Target, a DUF1857 family protein from Gammaproteobacteria: MQFEHLVQVNDRTLVDLPVLDRLQLWEGLVCRAREPQYFVVGLERFEILVDDGDRLHRRLYLPGLVVEDEVVLKAPDSAHYSIKPSAEVAGGSLDMTIEEPEPGSLFVRFAYCTRYLQPLGDELPYDAFVKQAYIAMDVETIATIRDRFGASAASGS

Starting design, a 94-residue minibinder: QIKDFSVLYDFFMSQNNEDFKKVVEAIKDIIENAEDSPEIREKLEDLIDELYELMVKEYAPDGDEEKLKKIKILKFHKRMLFFAVFRQEQRLRR

In silico complex, binder last:
């Protein structure tokens, strides 16, 4: 399964939506890699196995599932996640790329490439369920970055 | 939002299985109406577990290991979806 999802970060038509600059957005993407507890739903714990500054090897502990990945950070442009295949996980990749077609007009493009050996047959729309979950999480990722790195986060009101 | 939930909701509501409908309606009710708390988050997890068990009964009653693995992976994605939408609804109410 392969798809992309473009999420708008700044929208001046929305009253009270925090406006991020590129550095704040980038710091948010770095935070997602280095502190996944704020972003990954159901994360029980994690380990950073290797950290050479712009390349991480991580182990994430989820309910009934252990995932290992590699993250490559290219400041201030992109984060690339590669999921290590295992007996339970087929592996895949996720690219998060900042796009700025005009100054202050910020987007993140989420590009997924995952493999599934076989669907559960015709009874379940497996790919549709997985895609819907990723789309919802992409929106939530950007909202979490706004909450943590937006200018008014400390004052709240 | 609820639209982000709609594919899963429509699928289970189209099934001729009242147990699926009950669980999915309870999840929807939490997402739409409940205030976030440790107790509500635990309730949501319990419903996700119940949905998982119903899916095993319906789609892997023979205990086939490949089907069970896929249902387990779908449980992870459902948790991701339900909690993401729940958080989005909390923000809309602020």
């Amino acid at each position: 399964m392969q798809f992309e999802h473009l999420v708008q970060v700044n929208d001046r038509t929305l009253v009270d939506l925090p406006v991020l600059d590129r550095l704040q957005l980038w710091e948010g993407l770095v935070c997602r890699a280095r502190e996944p507890q704020y972003f990954v739903v159901g994360l029980e714990r994690f380990e950073i196995l290797v950290d050479d500054g712009d390349r991480l090897h991580r182990r994430l502990y989820l309910p009934g599932l252990v995932v290992e990945d590699e993250v490559v950070l290219k400041a201030p442009d992109s984060a690339h996640y590669s999921i290590k295949p295992s007996a339970e996980v087929a592996g895949g990749s996720l690219d998060m790329t900042i796009e700025e077609p005009e100054p202050g007009s910020l987007f993140v493009r989420f590009a997924y490439c995952t493999r599934y050996l076989q669907p559960l047959g015709d009874e379940l729309p497996y790919d549709a369920f997985v895609k819907q979950a990723y789309i919802a999480m992409d929106v939530e990722t950007i909202a979490t970055i706004r909450d943590r790195f937006g200018a008014s986060a400390a004052s709240g009101s | 939002q609820i639209k982000d939930f709609s594919v899963l909701y429509d699928f289970f509501m189209s099934q001729n299985n009242e147990d699926f409908k009950k669980v999915v309606e309870a999840i929807k009710d939490i997402i739409e109406n409940a205030e976030d708390s440790p107790e509500i988050r635990e309730k949501l997890e319990d419903l996700i577990d119940e949905l998982y068990e119903l899916m095993v009964k319906e789609y892997a009653p023979d205990g086939d290991e490949e089907k069970l693995k896929k249902i387990k992976i779908l449980k992870f994605h459902k948790r991701m979806l339900f909690f993401a939408v729940f958080r989005q609804e909390q923000r809309l109410r602020r």

The site centres on a largely helical stretch of the target, running from L124, Y126 and F129 through A133 and M137 to the acidic E140 and D147. Target loops carrying V41, G64, E88 and L120 border it. The binder lays helix 4 along this surface, while helix 1 meets target F129 and Q132, and helix 3 reaches target E123 and L124.

All structures and binding effects here are computed, and would need confirming by experiment. Each mutant is made from the incumbent, the best design so far, and compared with it.

With K3L, does the binder become less sticky toward the target?

Result: No, it is predicted to be about equally sticky. In helix 1, binder K3 only grazes target Q132, whereas leucine rests against target I135, A136 and V139. That nonpolar patch suits leucine, but helix 4 gives up contacts, including the hydrogen bond from binder H77 to target Y134. The gains and losses may cancel, and the starting design remains the incumbent.

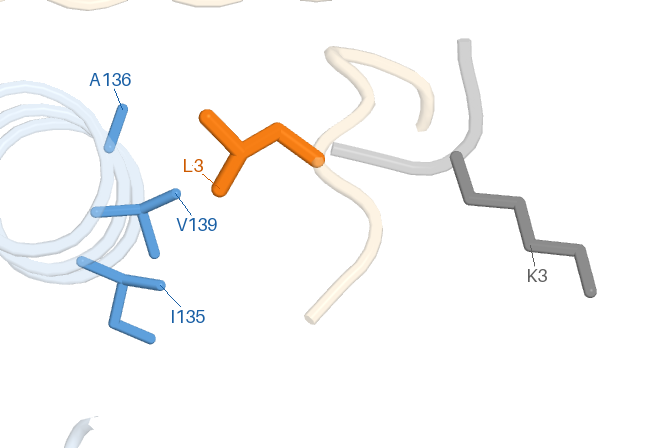
K3L near target I135, A136 and V139, with the old binder laid onto the new pose, the old side chain gray, the new one orange and target residues blue. These views use one predicted model apiece and draw its polar contacts as dashes; the discussion ignores those that don't recur across predictions.

Could K70R boost the binder's affinity for the target?

Result: No, predicted binding stays about level. Binder K70, in helix 4, lies along target Q118, P119 and L120 and hydrogen-bonds to the backbone of Q118 and P119. Arginine keeps the bond to P119 and the contact with L120, but lets go of Q118. One long, positively charged side chain seems to serve about as well as the other, and the change is not kept.

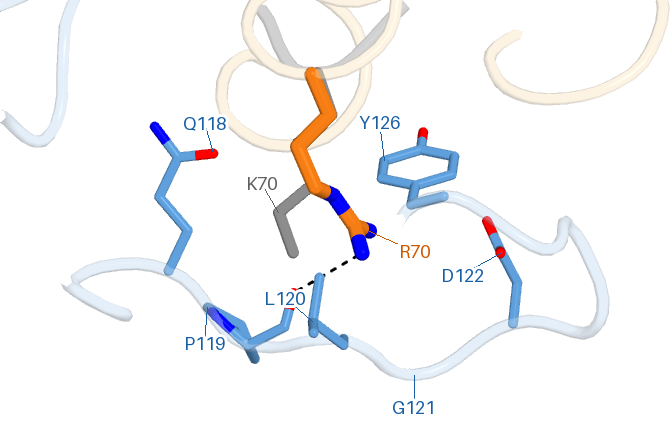
K70R beside target Q118, P119, L120 and Y126.

Would Y59V be preferred over the incumbent for engaging the target?

Result: No, the incumbent is predicted to bind far better. Binder Y59 extends from helix 3 to target E123 and L124, while the shorter valine reaches only L124. Other contacts go too, including binder F12 with target F129 and binder K67 with target L120. The large ring may brace this edge of the interface in a way that valine cannot, so Y59 stays.

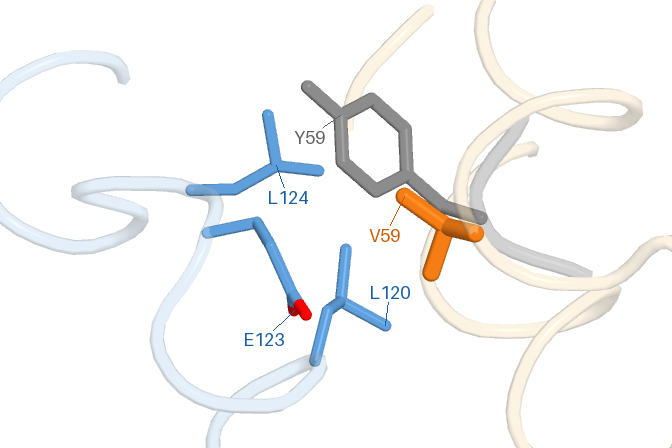
Y59V with target L120, E123 and L124.

Does K70A leave the target bound more firmly than the incumbent does?

Result: Yes, more firmly in the prediction. Alanine gives up lysine's hydrogen bonds to the target loop, but still sits against target P119 and L120. It also meets target Y126, to which its backbone makes a hydrogen bond. Nearby, binder K67 gains contact with target P119, and binder I71 with target L120.

Since lysine and arginine perform alike and alanine does better, a small side chain probably lets helix 4 settle more snugly here. Hydrogen bonds from a flexible surface residue can be worth little, because water offers competing partners. K70A is carried forward.

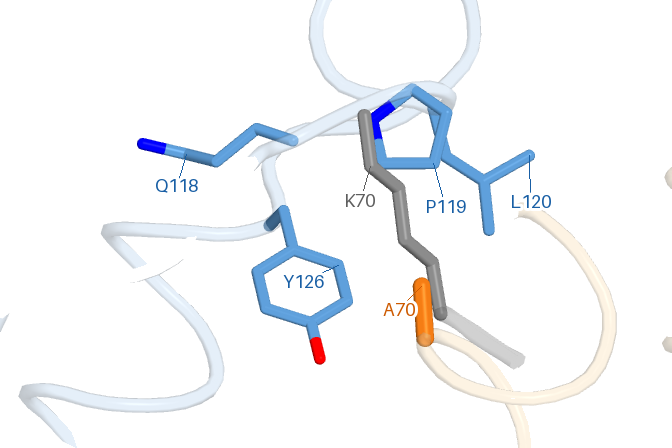
K70A among target Q118, P119, L120 and Y126.

Does adding K78F make the binder less sticky toward the target?

Result: No, it is predicted to become stickier. In the incumbent, binder K78 on helix 4 makes only glancing contact with target F129. Phenylalanine presses against that ring, and binder L74 picks up contact with target L124. Replacing a charged side chain with an aromatic one plausibly covers this hydrophobic surface better. The incumbent is now K70A/K78F.

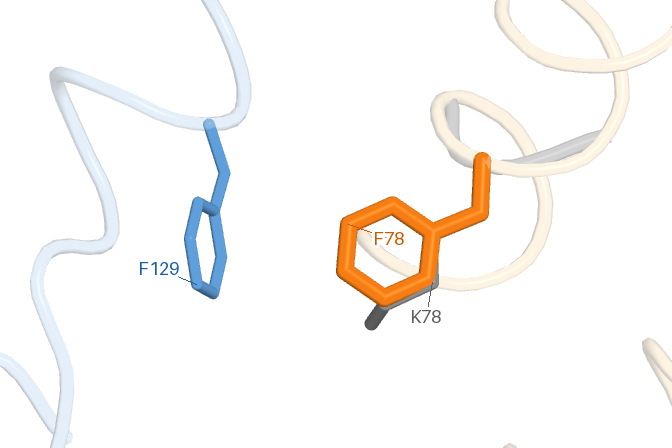
K78F next to target F129.

Could E66D strengthen the binder's hold on the target?

Result: No, the computed hold is much the same. Binder E66, in helix 4, just brushes target L117 and P119, and aspartate rests against P119. The change shortens the side chain while preserving its negative charge, which seems to matter little at the rim of the site. The incumbent keeps E66.

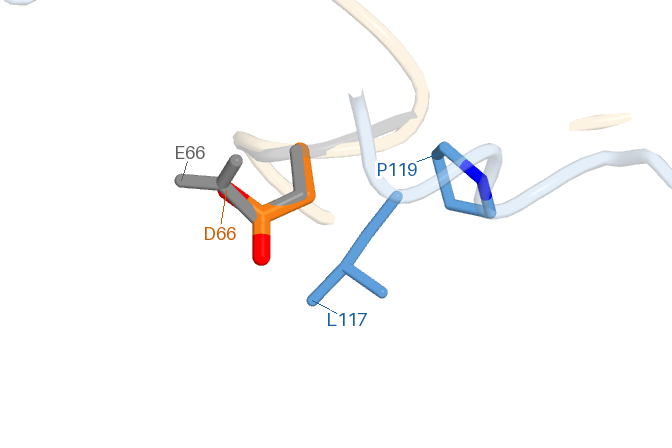
E66D beside target L117 and P119.

Would R79V be favored over the incumbent as a partner for the target?

Result: No, neither is predicted to bind better. Binder R79, in helix 4, touches target V41, and valine does likewise. Elsewhere, binder K72 gains contact with target G64, while binder L81 loses target Q132. A short nonpolar side chain apparently supplies what this spot needs, without arginine's length or charge. The change is not adopted.

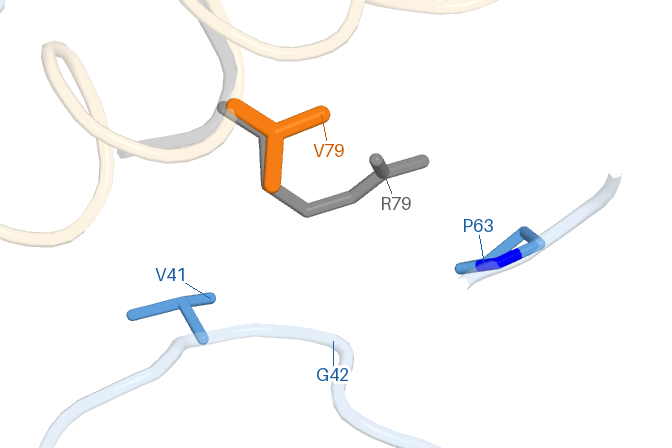
R79V with target V41, G42 and P63.

Is the target held more firmly by the H77F mutant than by the incumbent?

Result: No, it is modelled as held about as firmly. Binder H77, in helix 4, faces target V130, A133 and Y134, and phenylalanine contacts the same residues. Either flat ring seems to fill the space adequately, with no evident reward for the more hydrophobic one. H77 stays.

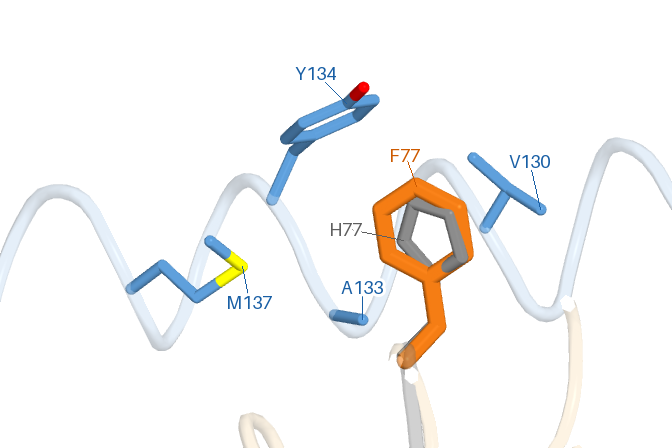
H77F among target V130, A133, Y134 and M137.

With F11Y, does the binder lose some of its stickiness for the target?

Result: No, its predicted stickiness is about equal. Binder F11, in helix 1, nestles against target L124, P125 and F129. Tyrosine preserves those contacts and adds a hydrogen bond to the backbone of target E123. The new bond brings no clear benefit, perhaps because the hydroxyl must shed water to form it. The incumbent retains F11.

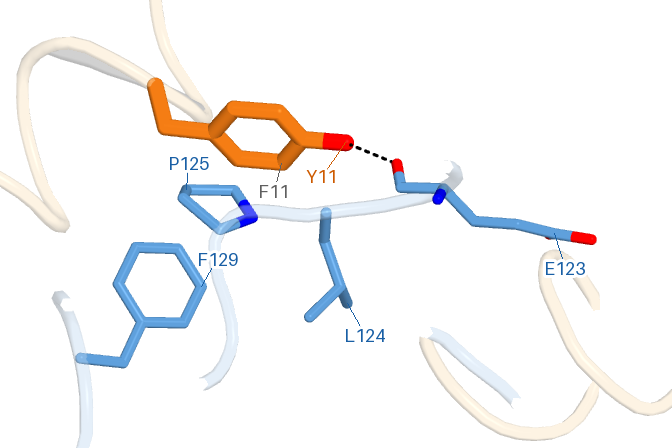
F11Y near target E123, L124, P125 and F129.

Could L8K raise the binder's affinity for the target?

Result: No, it is expected to reduce binding. Binder L8, in helix 1, leans on target F129, and its backbone hydrogen-bonds to target Q132. Lysine loses both interactions and lies against Q132 instead. Binder D4 also loses its backbone bond to Q132, and binder V7 parts from F129 and Q132.

Helix 4 gains some contacts, but these apparently do not repay the loss of a nonpolar side chain at target F129. The change is discarded.

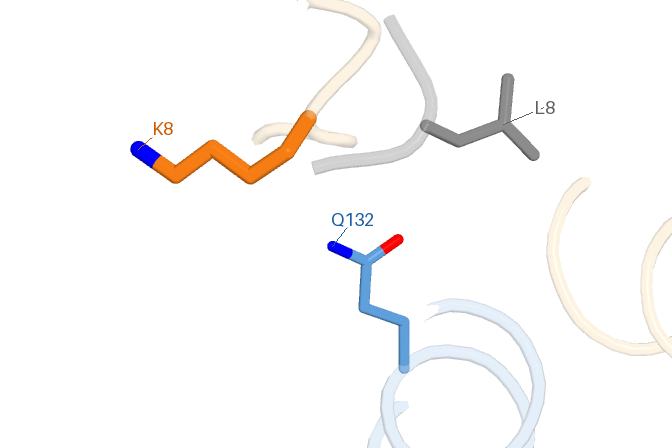
L8K beside target Q132, with the old binder laid onto the new pose.

Would S6N engage the target better than the incumbent does?

Result: No, the prediction favors neither. At this position in binder helix 1, serine and asparagine both merely skim target Q132. Contacts shuffle elsewhere, with binder M80, for example, trading target V40 and V41 for A133. Exchanging small polar residues so far out on the fringe seems to have little consequence, and S6 is retained.

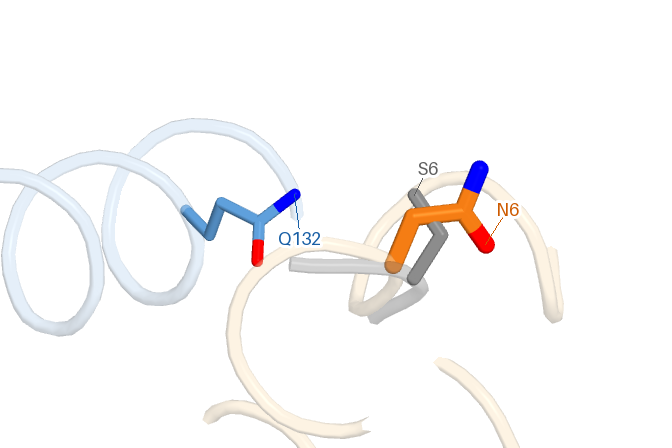
S6N near target Q132.

Does K69S give a firmer grip on the target than the incumbent has?

Result: No, the computed grip is about as firm. Binder K69, in helix 4, hydrogen-bonds to the backbone of target A87. Serine drops that bond and touches neighboring target E88. The level outcome suggests that the lysine's bond contributes little, or that the new contact offsets its loss. The incumbent is unchanged.

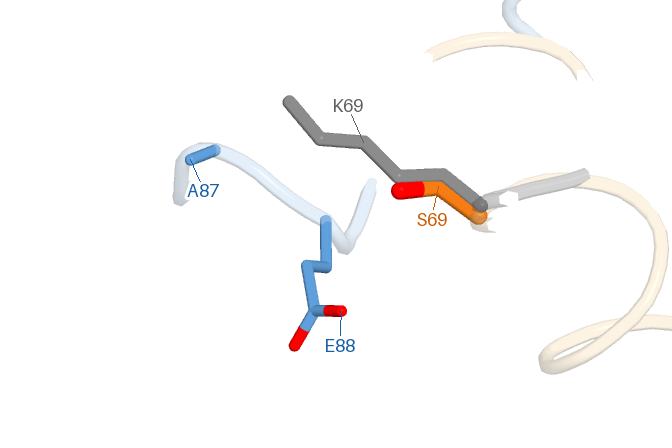
K69S with target A87 and E88.

Is the F11M mutant less sticky toward the target?

Result: Yes, it is predicted to be less sticky. Methionine in helix 1 keeps the contacts of binder F11 with target P125 and F129, but misses L124. Binder L74 also loses target L124, and binder A70 no longer rests against target Y126, although binder H77 and M80 gain contacts farther along the site.

Tyrosine is tolerated here and methionine falls short, so the broad, rigid shape of a ring probably matters beyond hydrophobicity alone. F11 stays.

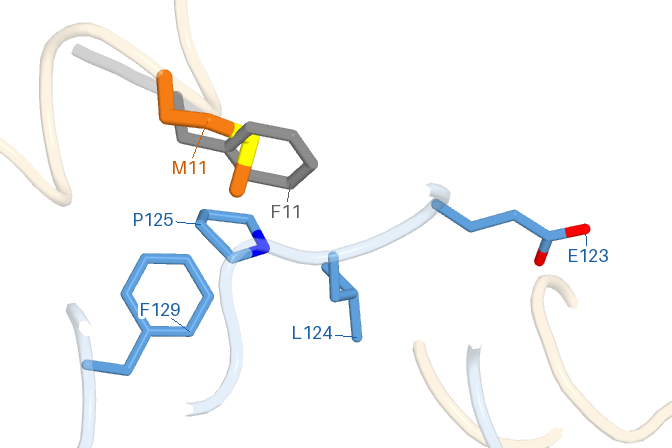
F11M near target E123, L124, P125 and F129.

Could L8D tighten binding to the target?

Result: No, binding is predicted to weaken. Aspartate keeps the backbone hydrogen bond that binder L8 makes to target Q132, but loses contact with target F129. Helix 1 appears to shift: binder D4 and V7 lose their interactions, while binder I2 meets target L17 and binder F5 meets target Q132 and I135.

Both a positive and a negative replacement do worse, which points to the loss of leucine's nonpolar contact more than to the sign of the charge. The incumbent keeps L8.

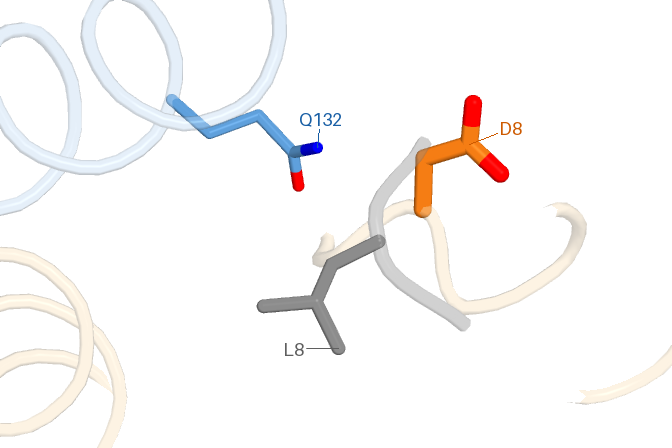
L8D beside target Q132, with the old binder laid onto the new pose.

Would D4S be preferred to the incumbent for binding the target?

Result: No, neither has a predicted advantage. Binder D4, in helix 1, hydrogen-bonds to target Q132 through its backbone, and serine does the same. A main-chain bond can survive a change of side chain, which may explain why removing the charge has so little effect. The change is not carried forward.

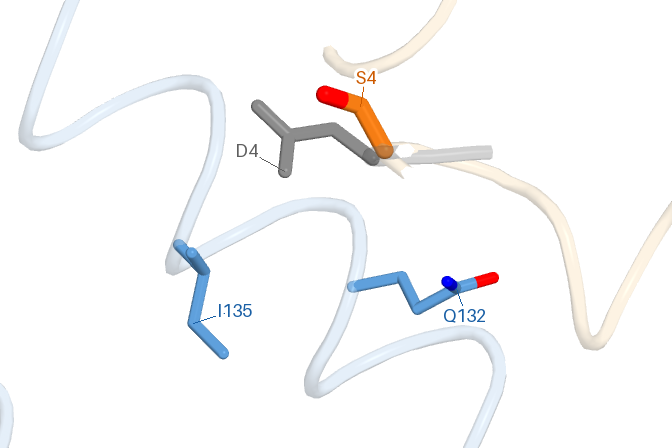
D4S with target Q132 and I135.

Does M80F leave the target more firmly bound than the incumbent does?

Result: No, about as firmly by the computed estimate. Binder M80, in helix 4, touches target V40, V41 and M137. Phenylalanine keeps V41 and M137 but loses V40, while binder F76 gains contact with target P63 and L65. This nonpolar patch seems to accept either a flexible chain or a ring, and M80 stays.

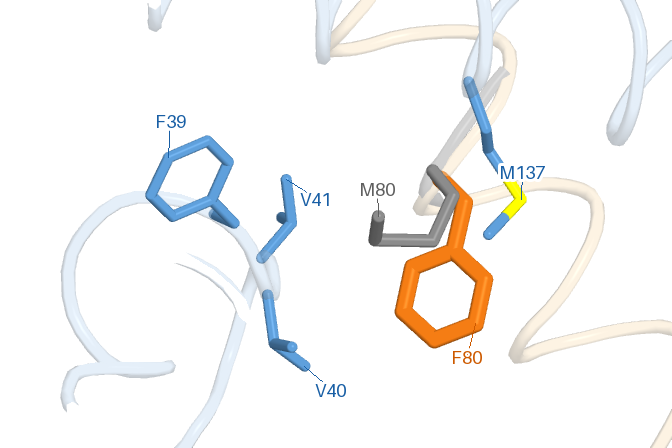
M80F among target F39, V40, V41 and M137.

The best design overall is K70A/K78F. It is predicted to bind far better than the starting design, and its interface is modelled with confidence.

Final sequence: QIKDFSVLYDFFMSQNNEDFKKVVEAIKDIIENAEDSPEIREKLEDLIDELYELMVKEYAPDGDEEKLKAIKILKFHFRMLFFAVFRQEQRLRR

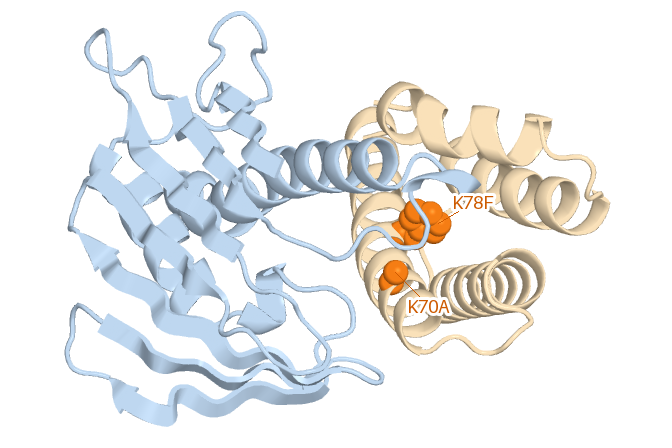
The whole final complex, with the target pale blue, the binder pale orange and the side chains changed by K70A/K78F shown as orange spheres.

The predictions favor a binder that surrounds target L124, P125 and F129 with nonpolar side chains. On the binder, that means leucine at position 8, an aromatic ring at 11, tyrosine at 59 and phenylalanine at 78. At binder position 70 they favor a small residue, alanine, tucked against target P119, L120 and Y126.

Farther along binder helix 4, histidine or phenylalanine serves at 77, and methionine or phenylalanine at 80. Binder K72 forms a salt bridge with target E88, and binder R87 and R91 pair with the acidic patch of target E140 and D147, though no mutant tests their worth. Binder positions 3, 4, 6, 66, 69 and 79 tolerate the changes tried without clear gain.

The choices the predictions disfavor in the binder are a charge at 8, methionine in place of the ring at 11, a long basic side chain at 70, lysine at 78 and, above all, shrinking Y59 to valine.